The target is a PqqD family protein from Bacillota: MKLKKDLVLRKIAGENIVVPIGKLSQISPMMQITDSTAWLWEQMKDEDFTEDSLVQKVMQHFSGVTQEQAQKDIHDFLDLLDKNYMLENGRPEPKVGVAKIKLTKEQAKMIEKGKK

The starting antibody Fv, numbered sequentially along each chain, is: VH: EVQLLESGGGLVQPGGSLRLSCAASGFTFDDHRMSWVRQAPGKGLEWVSSISLAGHRKYYADSVKGRFTISRDNSKNTLYLQMNSLRAEDTAVYYCARLRYGIVKNKRDGPVWGQGTTVTVSS VL: QAVLTQPASLSASPGASASLTCTLRSGINVGQYGIYWYQQKPGSPPQYLLRYASDSDKQQGSGVPSRFSGSKDASANAGILLISGLQSEDEADYYCMIYYSSAWVFGGGTKLTVL

In silico complex, binder last:
């Protein structure tokens, strides 16, 4: 598995935000992530990864995390990335000319959080 | 109520093919990873395959890699298992299962098993 | 060596307690995993009983009596299913399961006989 190249991690006003660029900006949302998830993002950005390789990196870097908890966190994060079209060879991108609202559940949650 | 209903089992010769289906109801199907688990006659449970929510990450037991293909159609709430190059040792009851790890906040989201469908591989 | 090992059979009397063990392979630490337990009666699919990771991280299945409980024996590297106040309907096959190496892994199962 590999992250798409058209994703940039920025720190904006103290917040970690994944910003899609180019054509991906038309289908993927901006995504606010925690400092620990930002560290994980940097581990994913430069190489191919597997579920197990990411779990091992999390277990080596963070204390007090069980194997099962790391597996759950990695699964949940990979599912979020795939729903948002952020993985290479993952969920097929919708065609740009289709003018229907295509909000994922996670995109809707992010929009609702931002409006408060 | 949450239900999983398998179909497509039967008698097939070695080297043959079958496609299993699992119809899901009573829950939001595309929010759950889905699995196939089999049980040979008089034997224990063996995990066969799992599939991610959107259907693009697929995981297989070593015993079935290259022969079996898991898939899902979220618009039809249906899980599939395409079984090719069948062997006698593939003879089993095949269960469709919604398996979860960790604590589930909603009790309806806990592990669920179907009734199973029987596959017999025999000359 | 199997990832999870269960004794093939166990017998206990009605009203007594049964302690079913699920031993993890050397090199796989029981403290790192939630242990899932299933009950299976002849001709039926498995039924979820409970998950146990720690006293602060556990979950009973819906409708499962409190006489079913989970624990761990760290010195034996094992998960434990305790069934107290045994009833005749508790006679069944019991499987443990963990999520390990991107796969669901089952133990070989224990046949519990209530005499």
């Amino acid at each position: 598995m590999k992250l798409k190249k058209d994703l940039v991690l920025r720190k904006i006003a103290g917040e970690n935000i994944v910003v899609p660029i180019g054509k991906l900006s038309q289908i993927s949302p901006m995504m606010q992530i925690t400092d620990s998830t930002a560290w994980l993002w940097e581990q994913m950005k430069d190489e191919d990864f597997t579920e197990d390789s990411l779990v091992q990196k999390v277990m080596q870097h963070f204390s007090g995390v069980t194997q099962e908890q790391a597996q759950k966190d990695i699964h949940d994060f990979l599912d979020l990335l795939d729903k948002n079209y952020m993985l290479e060879n993952g969920r097929p991108e919708p065609k740009v000319g289709v003018a229907k609202i295509k909000l994922t559940k996670e995109q809707a949650k992010m929009i609702e959080k931002g409006k408060k | 109520e949450v239900q999983l209903l398998e179909s497509g089992g039967g008698l097939v010769q070695p080297g043959g093919s079958l496609r299993l289906s699992c119809a899901a109801s009573g829950f939001t199907f595309d929010d759950h990873r889905m699995s196939w688990v089999r049980q040979a006659p008089g034997k224990g449970l063996e995990w066969v395959s799992s599939i991610s929510l959107a259907g693009h990450r697929k995981y297989y037991a070593d015993s079935v890699k290259g022969r079996f293909t898991i898939s899902r159609d979220n618009s039809k709430n249906t899980l599939y298992l395409q079984m090719n190059s069948l062997r006698a040792e593939d003879t089993a009851v095949y269960y469709c299962a919604r398996l979860r790890y960790g604590i589930v906040k909603n009790k309806r989201d806990g592990p669920v098993w179907g009734q199973g469908t029987t596959v017999t591989v025999s000359s | 060596q199997a990832v999870l090992t269960q004794p093939a059979s166990l017998s206990a009397s009605p009203g007594a307690s049964a302690s079913l063990t699920c031993t993890l392979r050397s090199g796989i630490n029981v403290g790192q995993y939630g242990i899932y337990w299933y009950q299976q009666k002849p001709g039926s699919p498995p039924q979820y009983l409970l998950r146990y990771a720690s006293d602060s991280d556990k979950q009973q299945g819906s409708g499962v009596p409190s006489r079913f409980s989970g624990s761990k024996d760290a010195s034996a590297n094992a998960g434990i299913l305790l069934i107290s106040g045994l009833q005749s309907e508790d006679e069944a096959d019991y499987y443990c399961m963990i999520y390990y190496s991107s796969a669901w892994v089952f133990g070989g199962g224990t046949k519990l006989t209530v005499l």

All structures and binding effects here are computed predictions, not measurements.

## Variant 1

Changing VL Tyr33 to Asn loosens the binder's predicted hold on the target. In CDR-L1, the tyrosine rests against target Gln67. Asparagine probably offers too little surface to replace the ring, although the variant has no reliable pose to confirm this.

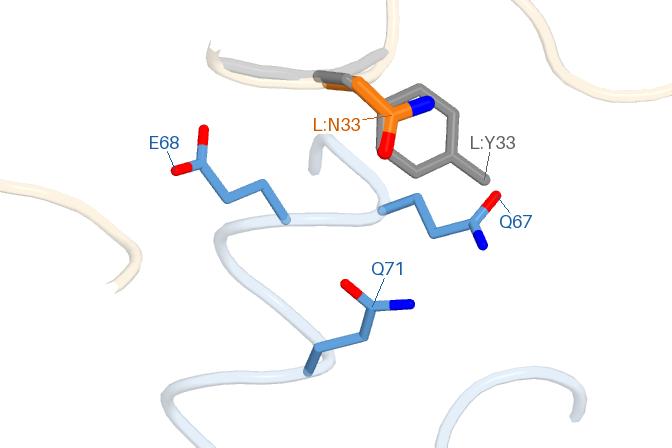
VL Tyr33 (gray) to Asn (orange), with target Gln67, Glu68 and Gln71 (blue). These views use one predicted model apiece and draw its polar contacts as dashes; the discussion ignores those that don't recur across predictions.

## Variant 2

If VL Gln32 becomes Asn, the complex is expected to be far less stable. This CDR-L1 glutamine pairs its backbone with that of target Gln67 and Glu68, and makes another hydrogen bond to the Gln67 backbone. The new contacts are uncertain, but an amide one carbon shorter may not reach.

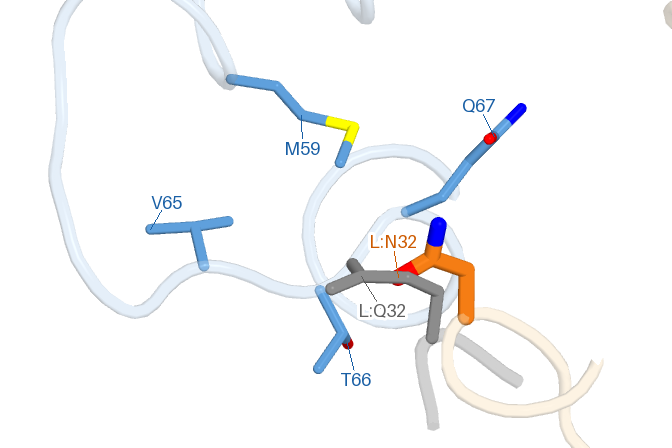
VL Gln32 to Asn, with target Val65, Thr66 and Gln67.

## Variant 3

The model suggests that changing VH Arg57 to Lys, VH Tyr101 to Gln and VL Tyr99 to Gln leaves affinity much lower. The arginine, in CDR-H2, forms a salt bridge with target Asp79. Both CDR3 tyrosines lie against target Gln71 and His75 and hydrogen-bond to the histidine. No dependable pose emerges, and the three effects cannot be separated.

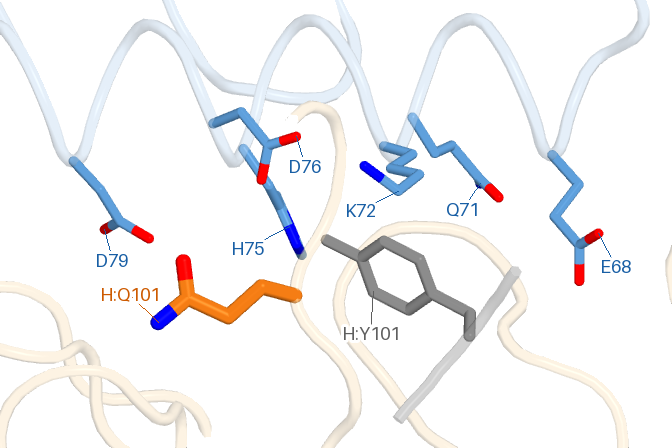
VH Tyr101 to Gln on the parent's pose, with target Gln71, Lys72 and His75.

## Variant 4

With VH Tyr101 changed to Asn, VL Gln32 to Tyr and VL Ser101 to Asn, predicted affinity falls steeply. In the parent, these residues respectively cover the target helix from Glu68 to His75, bond to the target's Gln67 backbone and bond to target Asp52. Any of these contacts could suffer, but the variant cannot be placed reliably.

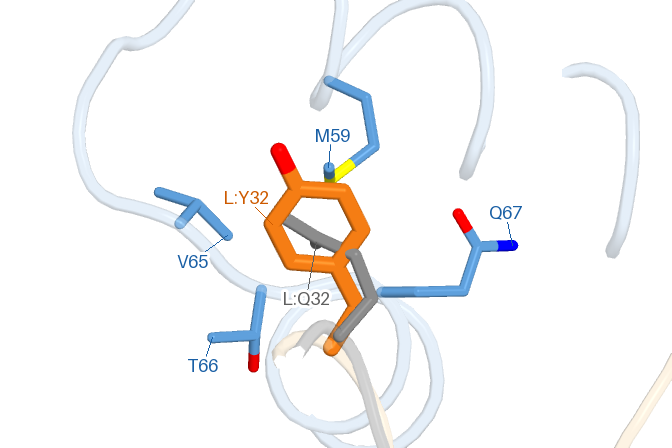
VL Gln32 to Tyr on the parent's pose, with target Met59, Thr66 and Gln67.

## Variant 5

Computed binding is far weaker after changing VH Arg57 to His, VL Tyr33 to Asn and VL Tyr99 to Asn. The VL Tyr33 change is already unfavorable alone. The others replace partners of target Asp79 and His75, but their own effects and new contacts remain unresolved.

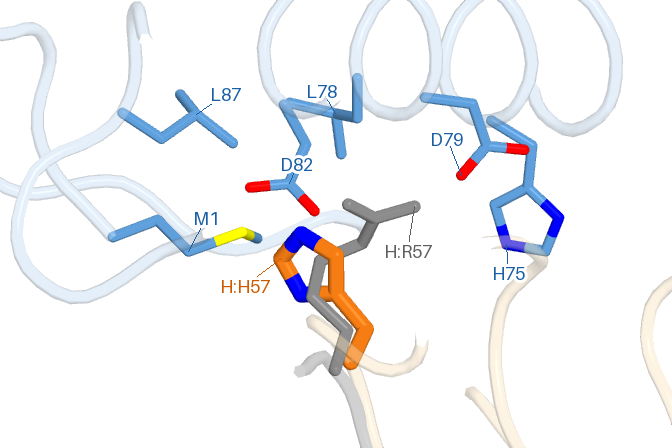
VH Arg57 to His on the parent's pose, with target Met1, Leu78 and Asp79.

## Variant 6

Changing VH Asp31 to Ser, VL Tyr36 to Phe and VL Tyr99 to His leaves the modelled grip much looser. The aspartate only grazes target Lys83. Phenylalanine lacks the hydroxyl that bonds to target Glu68, and histidine may not reproduce the bonds from VL Tyr99 to target Glu51 and His75. Without a trustworthy pose, both explanations are tentative.

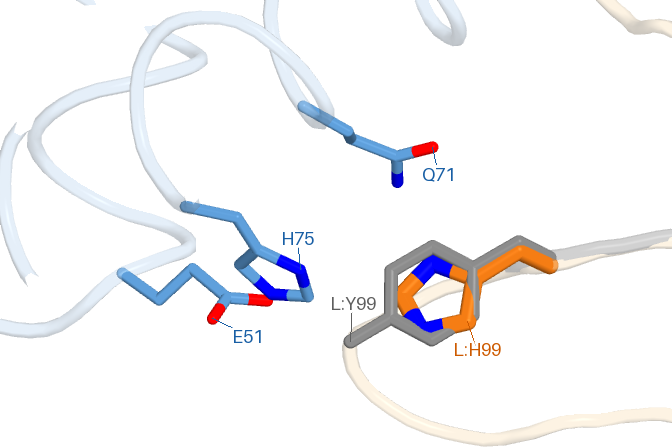
VL Tyr99 to His on the parent's pose, with target Glu51, Gln71 and His75.

## Variant 7

Assuming VH Tyr101 becomes Trp, the complex is predicted to be less stable. This CDR-H3 tyrosine sits against target Glu68, Gln71, Lys72 and His75. The larger indole may fit poorly there, though its placement is uncertain.

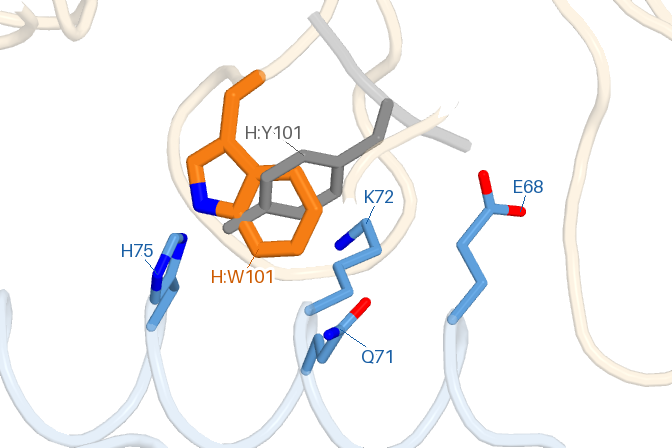
VH Tyr101 to Trp on the parent's pose, with target Glu68, Gln71, Lys72 and His75.

## Variant 8

The model suggests that changing VH Tyr101 to Leu raises affinity greatly. Leucine gives up the hydrogen bond to target His75 but packs against the same four residues. Given the tryptophan result, a compact nonpolar side chain seems to suit this patch, where even the charged residues offer hydrocarbon stems to lean on. This variant becomes the parent.

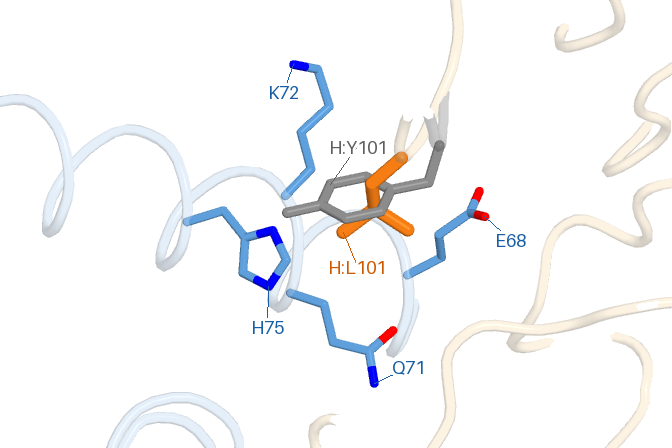
VH Tyr101 to Leu, with target Glu68, Gln71, Lys72 and His75.

## Variant 9

As a result of changing VH Tyr59 to Arg, VL Tyr36 to Val and VL Arg51 to His, computed affinity drops sharply. In the parent, VH Tyr59 hydrogen-bonds to target Glu51, while VL Tyr36 and the framework residue VL Arg51 hold target Glu68 through a hydrogen bond and a salt bridge. Valine and histidine probably serve that carboxylate poorly, but no clear pose tests the idea.

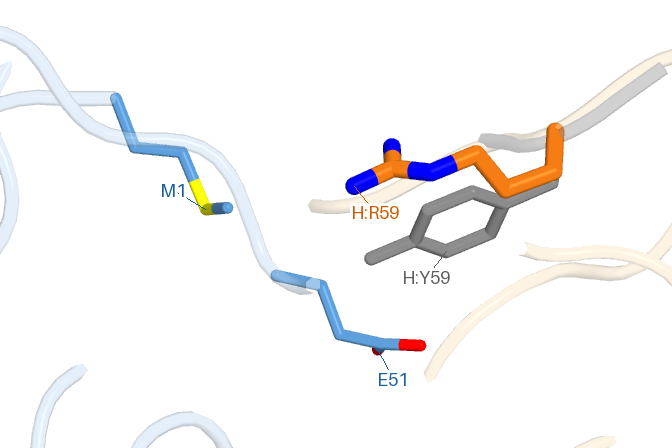
VH Tyr59 to Arg on the parent's pose, with target Met1 and Glu51.

## Variant 10

Binding after changing VH Leu101 to Lys and VL Ser102 to Gly is expected to be much weaker. Lysine would bring positive charge near target Lys72, and glycine removes a hydroxyl that bonds to target Glu51 and Asp52. Either could matter, and the new geometry is undetermined.

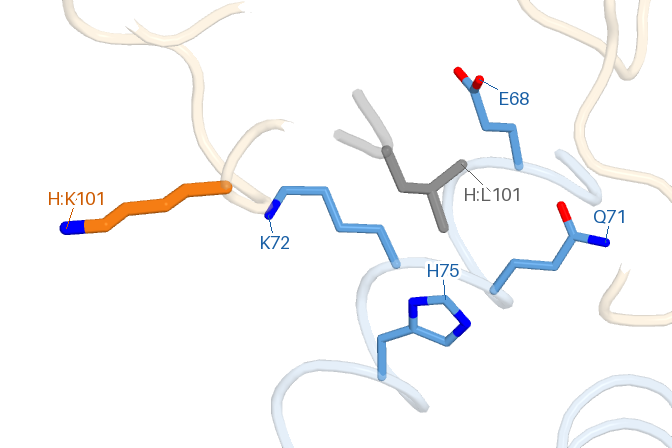
VH Leu101 to Lys on the parent's pose, with target Glu68, Lys72 and His75.

## Variant 11

Changing VH Ala54 to Gly, VH Arg57 to Ile and VL Tyr99 to Asn tightens the predicted hold. Glycine, like alanine, merely brushes target Asp82. Isoleucine forfeits the salt bridge to target Asp79 and lies against Met1 and Glu51. Asparagine loses tyrosine's bonds to target Glu51 and His75, but keeps a backbone bond to Gln71 and adds another through its side chain.

Elsewhere, VH Asp31 gains a salt bridge with target Lys83, VH Arg33 bonds to the backbone of target His75, and a close approach of like charges between VL Asp57 and target Glu68 disappears. The benefit cannot be assigned to one change, and all three pass into the new parent.

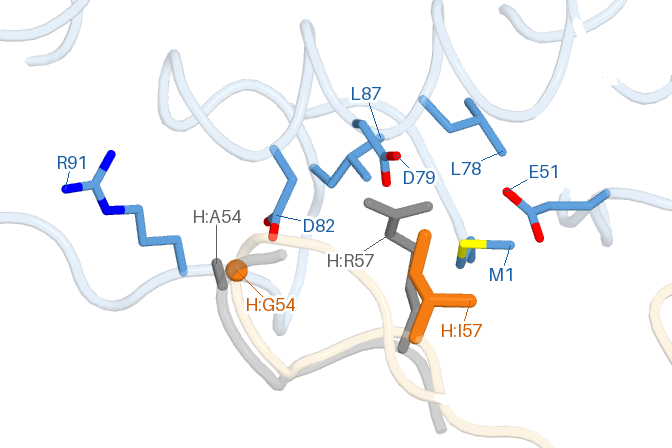
VH Arg57 to Ile and VH Ala54 to Gly, with target Met1, Glu51, Asp79 and Asp82.

## Variant 12

If VL Gly34 and VL Ser102 both become Arg, the modelled complex is far less stable. The glycine lightly touches target Glu68, and the CDR-L3 serine now bonds to target Asp52 and His75. Despite the nearby acids, arginine may be too bulky at one or both sites, though the model settles on no pose.

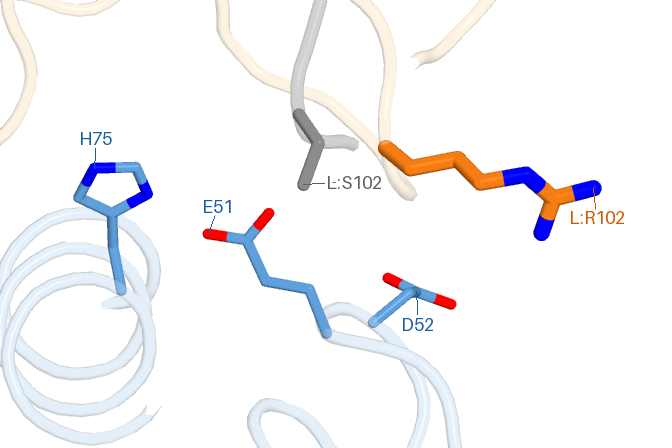
VL Ser102 to Arg, with target Glu51, Asp52 and His75.

## Variant 13

According to the model, changing VL Ser102 to Leu leaves affinity far below the parent's. Hydrogen bonds to target Asp52 and His75 give way to packing against Glu51 and Asp52, and VH Arg33 loses its bond to the target backbone. A small polar group appears to suit this acidic spot, consistent with the glycine and arginine variants.

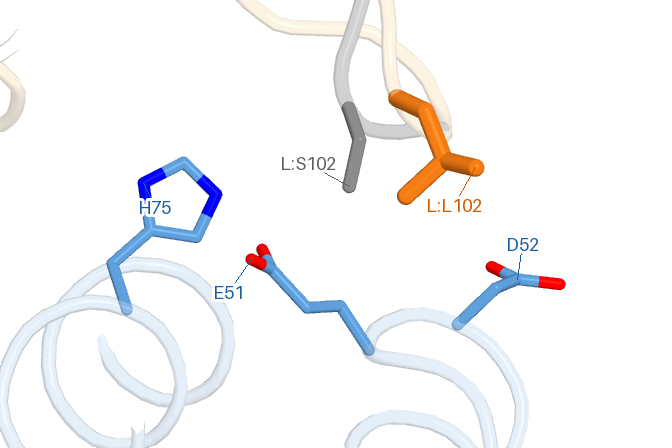
VL Ser102 to Leu, with target Glu51, Asp52 and His75.

## Variant 14

On changing VH Gly54 back to Ala and VH His56 to Gly, predicted affinity increases. The histidine lies on the target loop from Gly90 to Pro92, whereas the new glycine bonds through its backbone to target Asp82. The restored alanine now packs against target Asp82, Lys83 and Arg91.

Neighbors adjust too: VH Ser52 bonds to target Asp82, VH Ile57 trades target Glu51 for Leu78, and VH Arg33 meets target Asp79, although VH Asp31 loses its salt bridge. Together, the changes may let CDR-H2 settle closer. Both are carried forward.

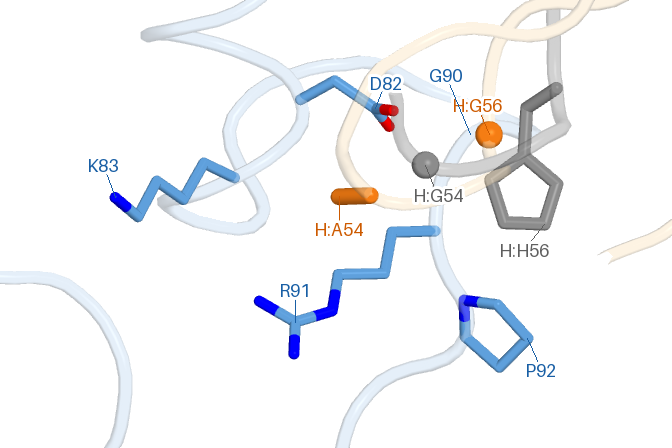
VH His56 to Gly and VH Gly54 to Ala, with target Asp82, Lys83 and Arg91.

## Variant 15

Computed binding is about the same after changing VL Gly31 to Asn and VL Tyr36 to Arg. The first position only skims target Thr66 either way. Arginine replaces the hydrogen bond to target Glu68 with a salt bridge, and VL Asp57 no longer crowds that like charge. The cost of stripping water from charged groups may offset these gains. The parent is retained.

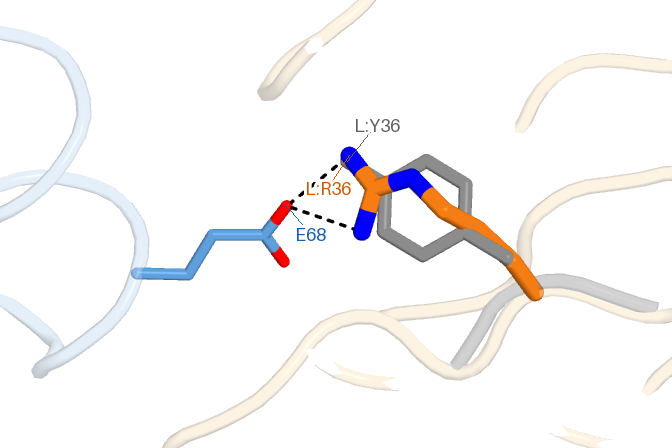
VL Tyr36 to Arg, with target Glu68.

## Variant 16

Changing VH Ala54 to Arg and VH Tyr59 to Phe leaves the expected hold far looser. Arginine sits near target Lys83 and Arg91, which probably repel it, while phenylalanine touches target Glu51 without tyrosine's hydrogen bond. The pose shifts, and VH Leu101 loses its packing against target Glu68. Both changes may contribute.

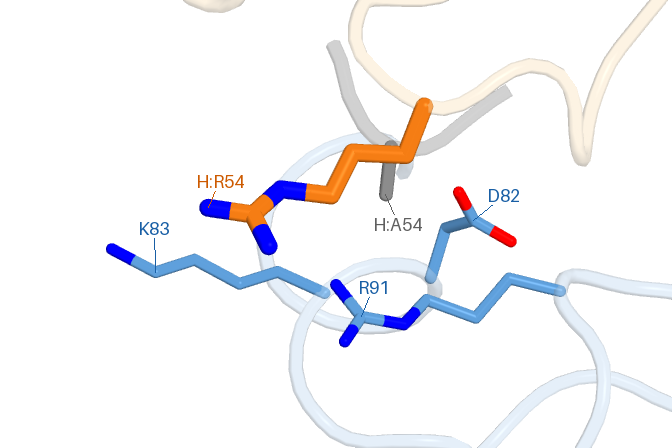
VH Ala54 to Arg, with target Asp82, Lys83 and Arg91.

## What the predictions favor

Variant 14 ranks highest, with a confidently modelled interface and far stronger predicted binding than the start. It differs from the start by VH Gly56, VH Ile57, VH Leu101 and VL Asn99.

Its sequence is: VH: EVQLLESGGGLVQPGGSLRLSCAASGFTFDDHRMSWVRQAPGKGLEWVSSISLAGGIKYYADSVKGRFTISRDNSKNTLYLQMNSLRAEDTAVYYCARLRLGIVKNKRDGPVWGQGTTVTVSS VL: QAVLTQPASLSASPGASASLTCTLRSGINVGQYGIYWYQQKPGSPPQYLLRYASDSDKQQGSGVPSRFSGSKDASANAGILLISGLQSEDEADYYCMINYSSAWVFGGGTKLTVL

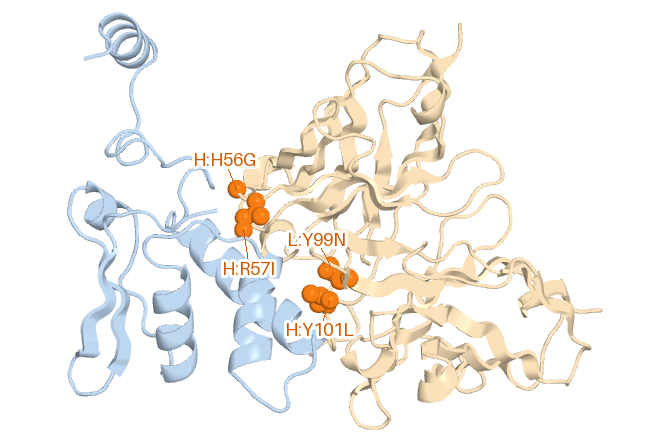
The final complex, with the target pale blue, the binder pale orange and side chains that differ from the start as orange spheres.

Against the target helix from Glu68 to His75, the predictions favor a compact nonpolar residue, VH Leu101, over tyrosine or tryptophan. In CDR-H2, they favor the small pair VH Ala54 and VH Gly56 near target Asp82, with nonpolar VH Ile57 against target Met1, Leu78 and Leu87, although these are tested only in combinations.

Polar partners complete the interface. VH Arg33 pairs with target Glu51 and Asp79, VH Tyr59 bonds to target Glu51, and VL Asn99 to target Gln71. Target Glu68 is held by VL Arg51 and a hydrogen-bond donor at VL position 36. Beside target Gln67, the predictions favor the full reach of VL Gln32 and the ring of VL Tyr33.

They disfavor replacing the small polar VL Ser102 with a bulky nonpolar residue. Less directly, they also argue against removing the partners of target Glu51 and Glu68, or placing positive charge beside target Lys72, Lys83 or Arg91.